Scientist: The target is a phage head closure protein from Peptostreptococcus.

Target sequence: MKPNKKTSEELNSGLLEYGVKKTVRDEKKAVIGNRFVRLGFLKYKIKYFKHEDFTNYFGLETRVDLKIKVYKVKDLKMTQLIRIDNAYFDIVKMDDDLTGRFTYLYLQKRGGLDD

Starting antibody Fv, with heavy (HC) and light (LC) chains each numbered sequentially: VH: QVQLVQSGAEVKKPGASVKVSCKAFGYYFDDYQIHWVRQAPGQGLEWVGWIVPFLDKTRYAQKFQGRVTMTRDTSISTAYMELSRLRSDDTAVYYCAREGDGYASGIDSWGQGTMVTVSS VL: DIQMTQSPSSVSASVGDRVTIACQASQYIFNVLNWYQQRPGKAPQLLIYKAEKLHSGVPSRFSGSGSGTDFTLTINSLQPEDFATYYCQQILDPPPTFGGGTKLEIK

Co-folded model of the target and the binder:
Amino acid sequence: MKPNKKTSEELNSGLLEYGVKKTVRDEKKAVIGNRFVRLGFLKYKIKYFKHEDFTNYFGLETRVDLKIKVYKVKDLKMTQLIRIDNAYFDIVKMDDDLTGRFTYLYLQKRGGLDD
Amino acid sequence: QVQLVQSGAEVKKPGASVKVSCKAFGYYFDDYQIHWVRQAPGQGLEWVGWIVPFLDKTRYAQKFQGRVTMTRDTSISTAYMELSRLRSDDTAVYYCAREGDGYASGIDSWGQGTMVTVSS
Amino acid sequence: DIQMTQSPSSVSASVGDRVTIACQASQYIFNVLNWYQQRPGKAPQLLIYKAEKLHSGVPSRFSGSGSGTDFTLTINSLQPEDFATYYCQQILDPPPTFGGGTKLEIK
């Protein structure tokens, strides 16, 4: 059976992971770093926005590096992180679209997991 | 080095329940997802579900929803899978396995397996 | 659920041969595909993740390729320890489904 190509093209910018940060310990419970615990994958589409329009929602001090569209999923939460390839992002806002089928994520890039 | 050690083989009658244990060594148990995967004799691999120990969050394959419960006891670094209302087609080797590190990583450590035989 | 179809279901080969095993997904899965090796009587072991990345300690005679729906595992210069069953697995959508397996037998 061949896959449905139109579904892939609709959210066709790439694949993200969503998950949580967890402190990593050795056998003796000493902290040795942090890891990203993946809870799931989502296909996404990059969306354009004007920075000046965004200021009205977040104020002048909030940086948004990326806006993306994903399918709405129940276990995606504002407190989680997004990973795309080897880059990590905080979720600064989540908005459902008018249909309730999609969620817009406004993302801020992190330096890593130790931030 | 990472090691997962499972409880011994079980023989059960139809309608009974079985609880398989999986004790972790060589890493901090809370930090990593544990998958459960089964393999019927002469057959392929079938995902049963997973648990994220530090969140006590579970996800089960639809086929097992309502019959499987995955739990853990973090004080003894042990995961459990309980399967109820057993049928003869539940006869299989049940594996616990740890998800690895990294982007899009796979299951990198497997227990030795626990044979569960369901027969009258 | 995403179905994973492996071919062939079995293959006979000699030491030193080059063997290619195919795996096809029923939906687009990007490159989030793993390969596992299972020797008789043993638990599976991770061989390749992300379609082409060798897991730590895996010999370089193993390679993976593909993206989207069509994937291959290649073993160059087959060794005696490579006679096993090989499984692909997608991890994009729950449940993370496996292919039916390819049994590699000595000729």

Colleague: Every structure and outcome here is a computer prediction, with nothing measured in a lab.

Scientist: What does LC I91M, in CDR-L3, do?

Colleague: Predicted affinity decreases, so the starting design remains the parent on which changes are made. The isoleucine rests against target F41. Methionine is also hydrophobic, but its flexible, unbranched chain may fit that ring less well. This is conjecture, since the variant has no reliable modelled placement.

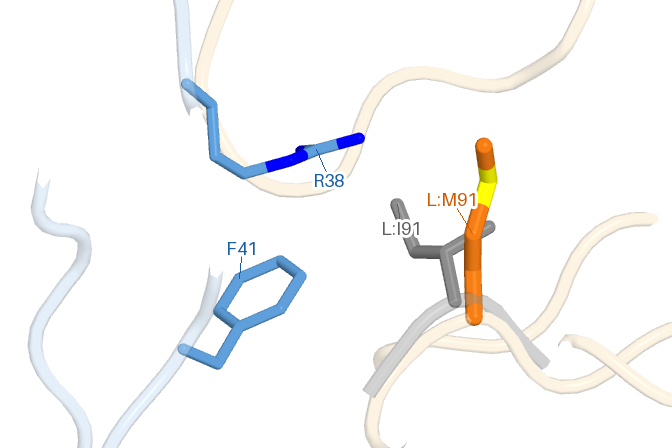
LC I91M near target R38 and F41, with the old side chain gray, the new one orange and target residues blue. Only one of the repeated predictions is pictured each time, with dashes for its possible hydrogen bonds; the text goes by what most predictions agree on, which may be fewer bonds.

Scientist: And HC Y28T, in CDR-H1, together with LC I91K?

Colleague: That design ranks far worse. In the parent, HC Y28 lies against target R25 and K29. Threonine has less reach, while lysine would bring a charge beside target F41. Either could hurt, but the new contacts are too uncertain to read.

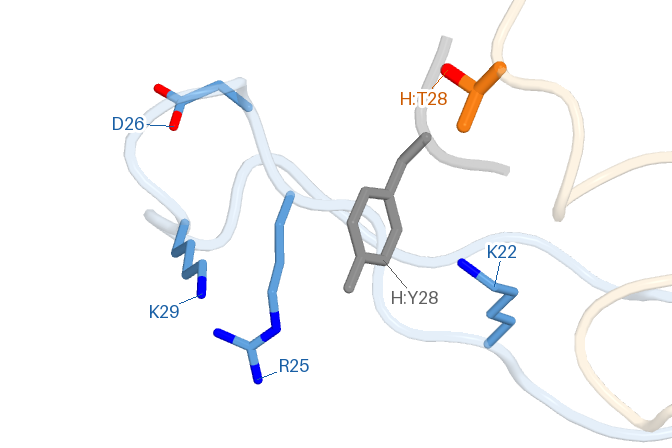
HC Y28T with target K22, R25, D26 and K29.

Scientist: How about HC D31W in CDR-H1 with HC W50I in CDR-H2?

Colleague: Predicted affinity decreases sharply. HC D31 forms a salt bridge with target K22 and a hydrogen bond to the backbone of target R25, whereas HC W50 only grazes target L39. Losing an acid in such basic surroundings is a plausible cost, though there is no dependable structure and the changes aren't separated.

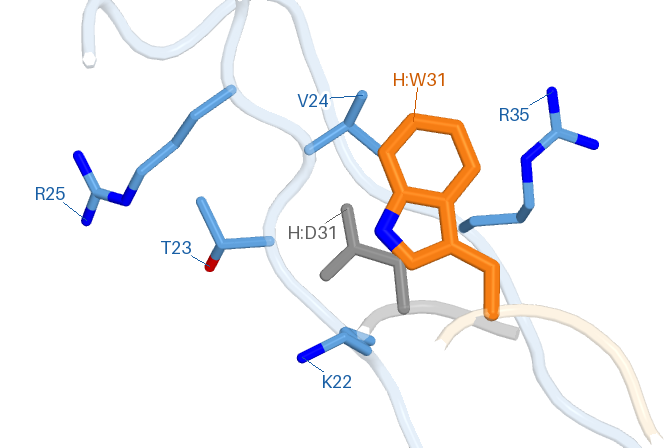
HC D31W among target K22, V24, R25 and R35.

Scientist: What happens with HC G26Y in CDR-H1 and LC L92M in CDR-L3?

Colleague: The ranking is about the same, and the parent stays. HC G26's backbone hydrogen bond to target E27 disappears. The methionine keeps leucine's contact with target L15 but trades target F41 for K43. Elsewhere, LC K50 gains a salt bridge to target D85, so gains may offset losses.

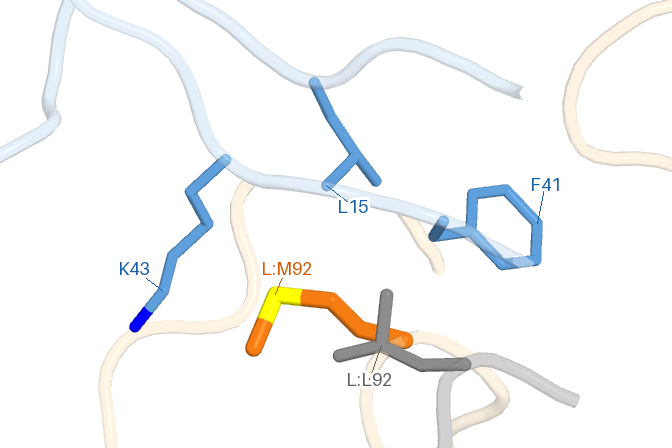
LC L92M beside target L15, F41 and K43.

Scientist: What about HC F54L, in CDR-H2?

Colleague: It ranks worse. The phenylalanine covers target V20, K22 and V37, where the valines and the lysine's carbon chain offer a nonpolar surface. Leucine may be too small to span it, although the model can't place this variant with confidence.

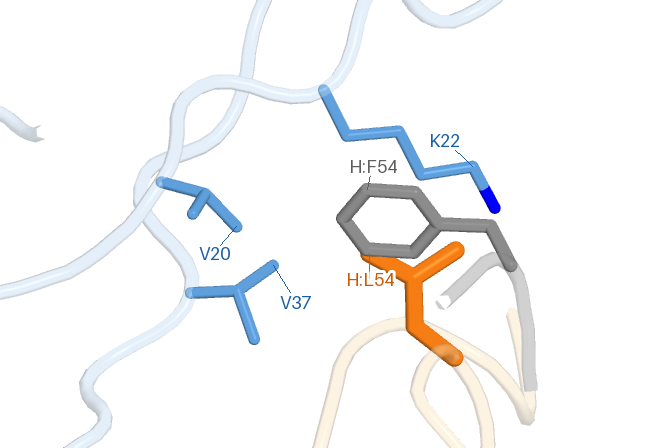
HC F54L with target V20, K22 and V37.

Scientist: Suppose we combine HC Y103G in CDR-H3 with LC E52S in CDR-L2?

Colleague: Predicted affinity increases, and this becomes the parent. The tyrosine lies against target E17, R83 and D85, while glycine only brushes R83. LC position 52 makes no consistent contact before or after. HC Y32 now reaches target V24, and HC Q33 hydrogen-bonds to target R35 in place of the R38 backbone, though HC A104 leaves target F41. Removing the ring may let the loops settle differently, but neither change can take sole credit.

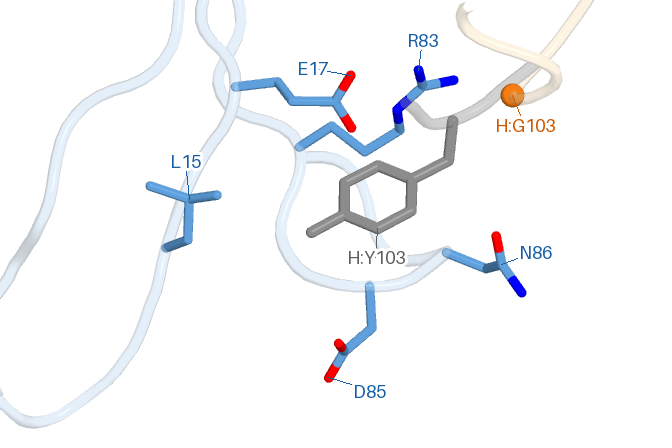
HC Y103G near target E17, R83 and D85.

Scientist: On that parent, what does LC L92S do?

Colleague: The design ranks worse. Leucine sits against target L15 and F41, and serine hardly reaches either. A small polar group is probably a poor partner for this hydrophobic patch.

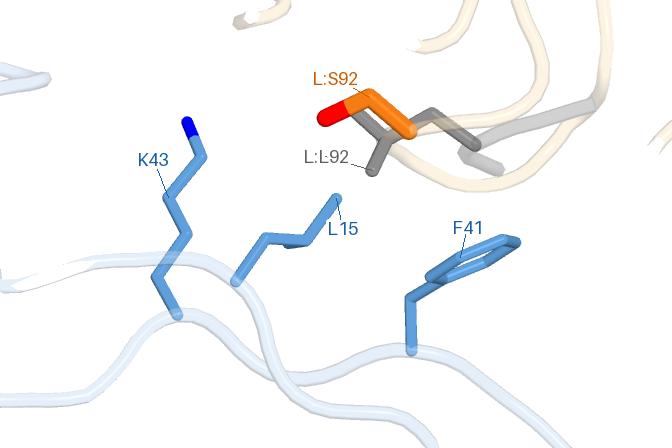
LC L92S facing target L15, F41 and K43.

Scientist: And LC P94Y, further along CDR-L3?

Colleague: This one ranks better and is carried forward. Proline has no lasting contact with the target, but tyrosine hydrogen-bonds to the backbone of target L39, while HC R59 gives up its own bond to that backbone. The tyrosine's length and hydroxyl may suit it to reaching this strand.

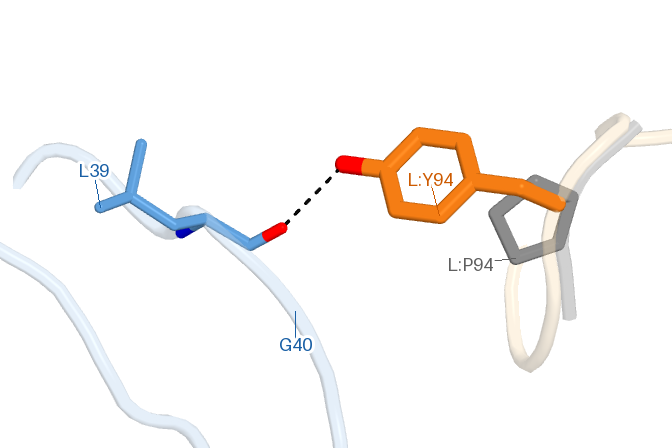
LC P94Y beside target L39 and G40.

Scientist: What comes of HC F54W with LC L92T?

Colleague: A large decrease in predicted affinity. Tryptophan retains target K22 and V37 but loses V20, so a bigger ring doesn't guarantee better coverage. Threonine holds target L15 but loses F41. The backbone bond from HC G100 to target R35 also goes. Both changes may contribute.

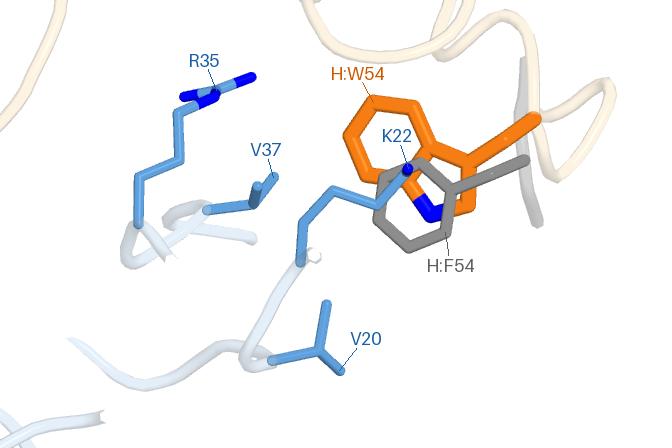
HC F54W with target V20, K22, R35 and V37.

Scientist: How does HC D31Y fare on its own?

Colleague: It ranks worse than the parent. Tyrosine lies against target K22 and V24 and keeps the bond from its own backbone to target R35. However, it loses the salt bridges that this parent's aspartate makes with target K22 and R25, plus the hydrogen bond to the R25 backbone. Ring packing apparently can't replace that polar network.

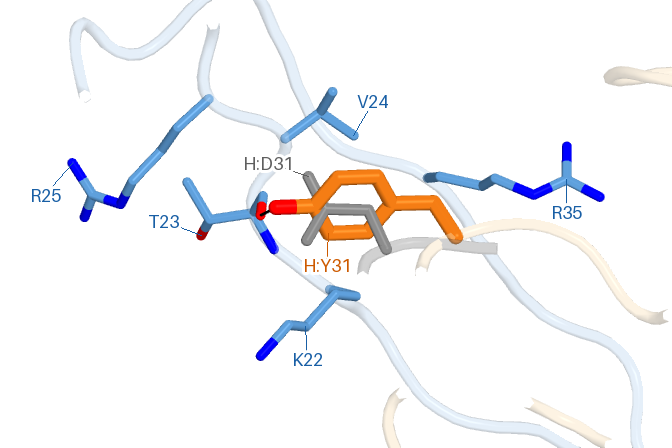
HC D31Y among target K22, V24, R25 and R35.

Scientist: What about LC F30Y, in CDR-L1?

Colleague: Predicted affinity is essentially unchanged, so phenylalanine stays. Both rings contact target G14, L15 and K43. The added hydroxyl seems to be tolerated without offering anything useful.

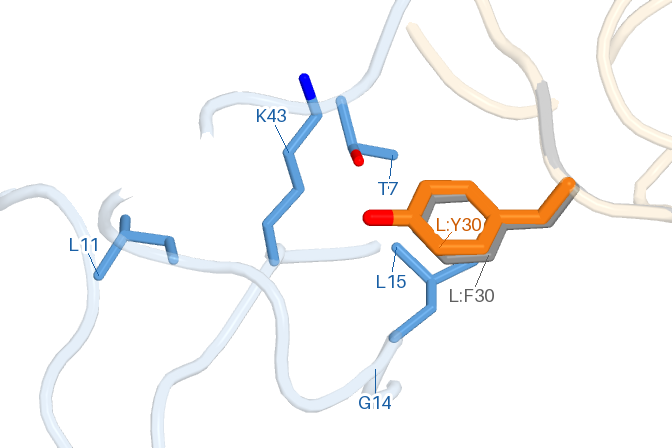
LC F30Y near target G14, L15 and K43.

Scientist: And HC D31H paired with LC I91F?

Colleague: The pair ranks far worse. Histidine, like tyrosine, touches target K22 and V24 without the aspartate's salt bridges. Phenylalanine, despite its size, only skims target R38 and F41, losing the isoleucine's packing. The design probably suffers at both sites.

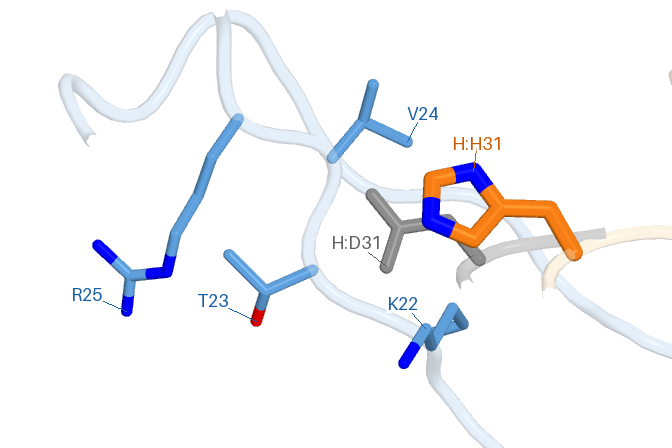
HC D31H with target K22, T23, V24 and R25.

Scientist: What if HC Y32E, in CDR-H1, comes with LC Y94R?

Colleague: Predicted affinity decreases steeply. Glutamate forms a salt bridge with target R35, and arginine forms one with target D75 while keeping the bond to the target L39 backbone. But HC Y32's packing against target V24 and R35 is gone, the antibody shifts, and HC Y28 leaves target R25 and K29. The new charge pairs seem not to repay the disturbed fit.

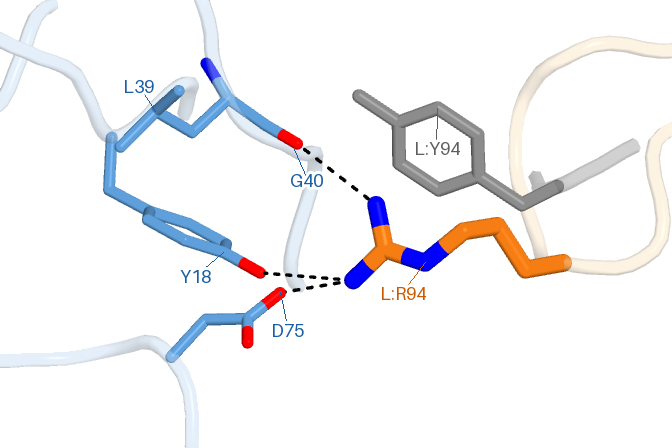
LC Y94R near target Y18, L39, G40 and D75.

Scientist: How do HC Q33Y, also in CDR-H1, and HC F54S do together?

Colleague: They rank far worse. The tyrosine keeps glutamine's contact with target V37 and engages R38, but drops the hydrogen bond to R35. Serine gives up the phenylalanine's patch, just grazing target K22, and HC D31 loses its salt bridges too. Losing the ring is a likely cost, given HC F54L, but its share isn't isolated.

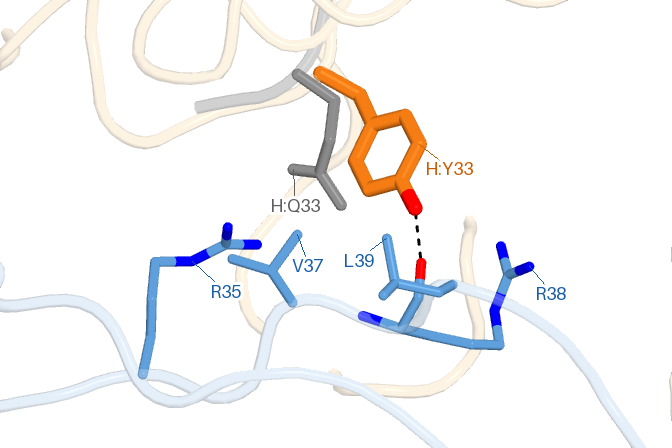
HC Q33Y beside target R35, V37, R38 and L39.

Scientist: What is the effect of LC I91G?

Colleague: Predicted affinity decreases. With no side chain, glycine retains little of the isoleucine's contact with target F41. Other contacts hold, which suggests that this local packing matters in itself, though extra loop flexibility could also play a part.

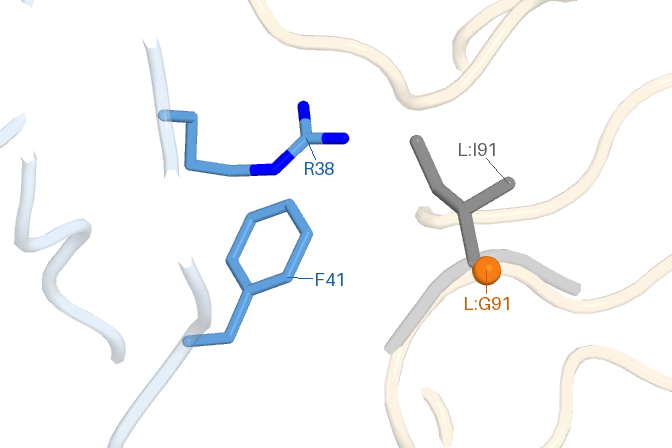
LC I91G with target R38 and F41.

Scientist: And HC Y27K, in CDR-H1, with LC I91N?

Colleague: That design ranks far worse. HC Y27 has only a glancing contact with target E27, and lysine finds no stable partner. The polar asparagine scarcely meets target R38 and F41. HC G26 also loses target E27, and HC Y28 moves from target R25 and K29 to V24, so a disturbed CDR-H1 may compound the lost hydrophobic packing.

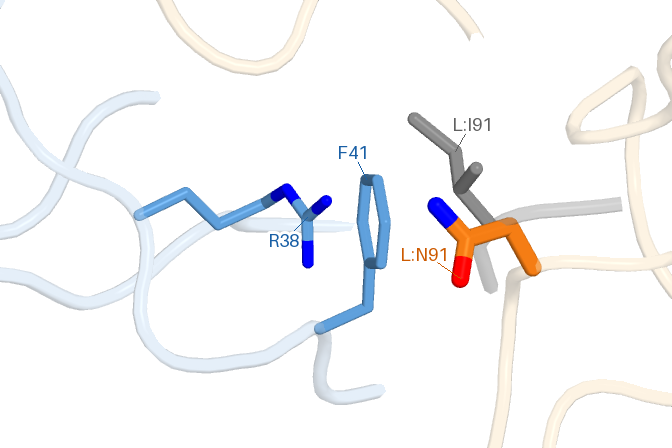
LC I91N near target R38 and F41.

Scientist: What about HC Y28T with LC Y94P?

Colleague: Predicted affinity decreases greatly, and the parent is kept. Threonine loses the tyrosine's contacts with target R25 and K29, and HC D31's bonds to R25 vanish as well. Restoring proline removes the hydrogen bond to the target L39 backbone. That reverses a favorable change, so it probably explains part of the drop.

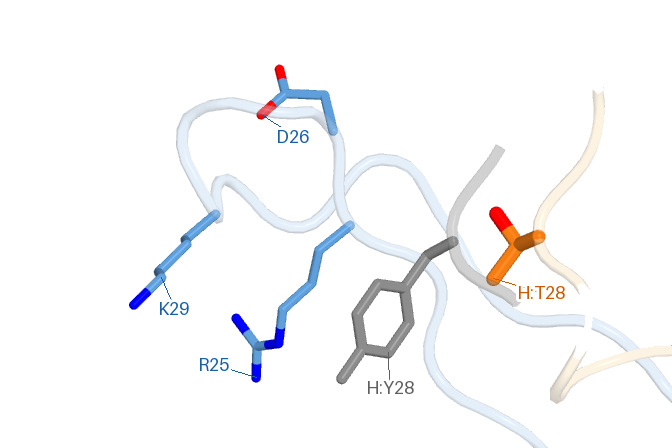
HC Y28T beside target R25, D26 and K29.

Scientist: Which design is best overall?

Colleague: The one carrying HC Y103G, LC E52S and LC P94Y. It ranks far better than the start, and its predicted interface is moderately confident.

Its sequence is: VH: QVQLVQSGAEVKKPGASVKVSCKAFGYYFDDYQIHWVRQAPGQGLEWVGWIVPFLDKTRYAQKFQGRVTMTRDTSISTAYMELSRLRSDDTAVYYCAREGDGGASGIDSWGQGTMVTVSS VL: DIQMTQSPSSVSASVGDRVTIACQASQYIFNVLNWYQQRPGKAPQLLIYKASKLHSGVPSRFSGSGSGTDFTLTINSLQPEDFATYYCQQILDYPPTFGGGTKLEIK

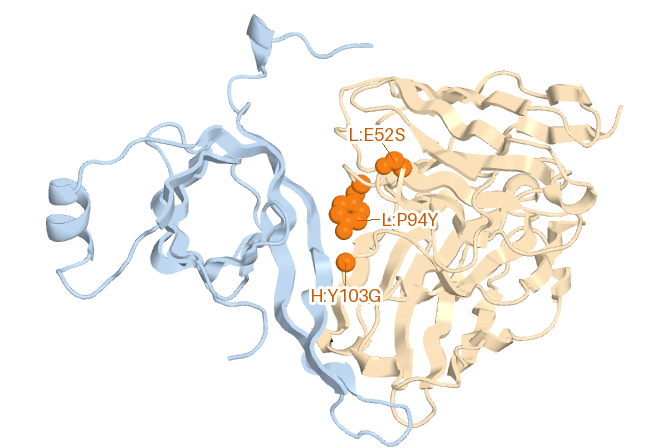
The whole complex, with the target pale blue, the antibody pale orange and the side chains that differ from the start as orange spheres.

Scientist: So what does this target want from a binder?

Colleague: At the target's basic patch of K22, R25, K29 and R35, the predictions favor an aspartate at HC 31, flanked by tyrosines at HC 28 and 32, though those tyrosines are only replaced in paired changes. Over target V20, K22 and V37, they favor phenylalanine at HC 54.

Around target L15 and F41, they prefer branched hydrophobic side chains, isoleucine at LC 91 and leucine at LC 92. Methionine may be tolerated at LC 92, and either phenylalanine or tyrosine serves at LC 30. They also favor tyrosine at LC 94 to reach the target L39 backbone, and glycine at HC 103 together with serine at LC 52.

The predictions argue against replacing the HC 31 acid with a ring, putting small or polar residues on the hydrophobic patches, and trading established packing for extra bulk or new salt bridges.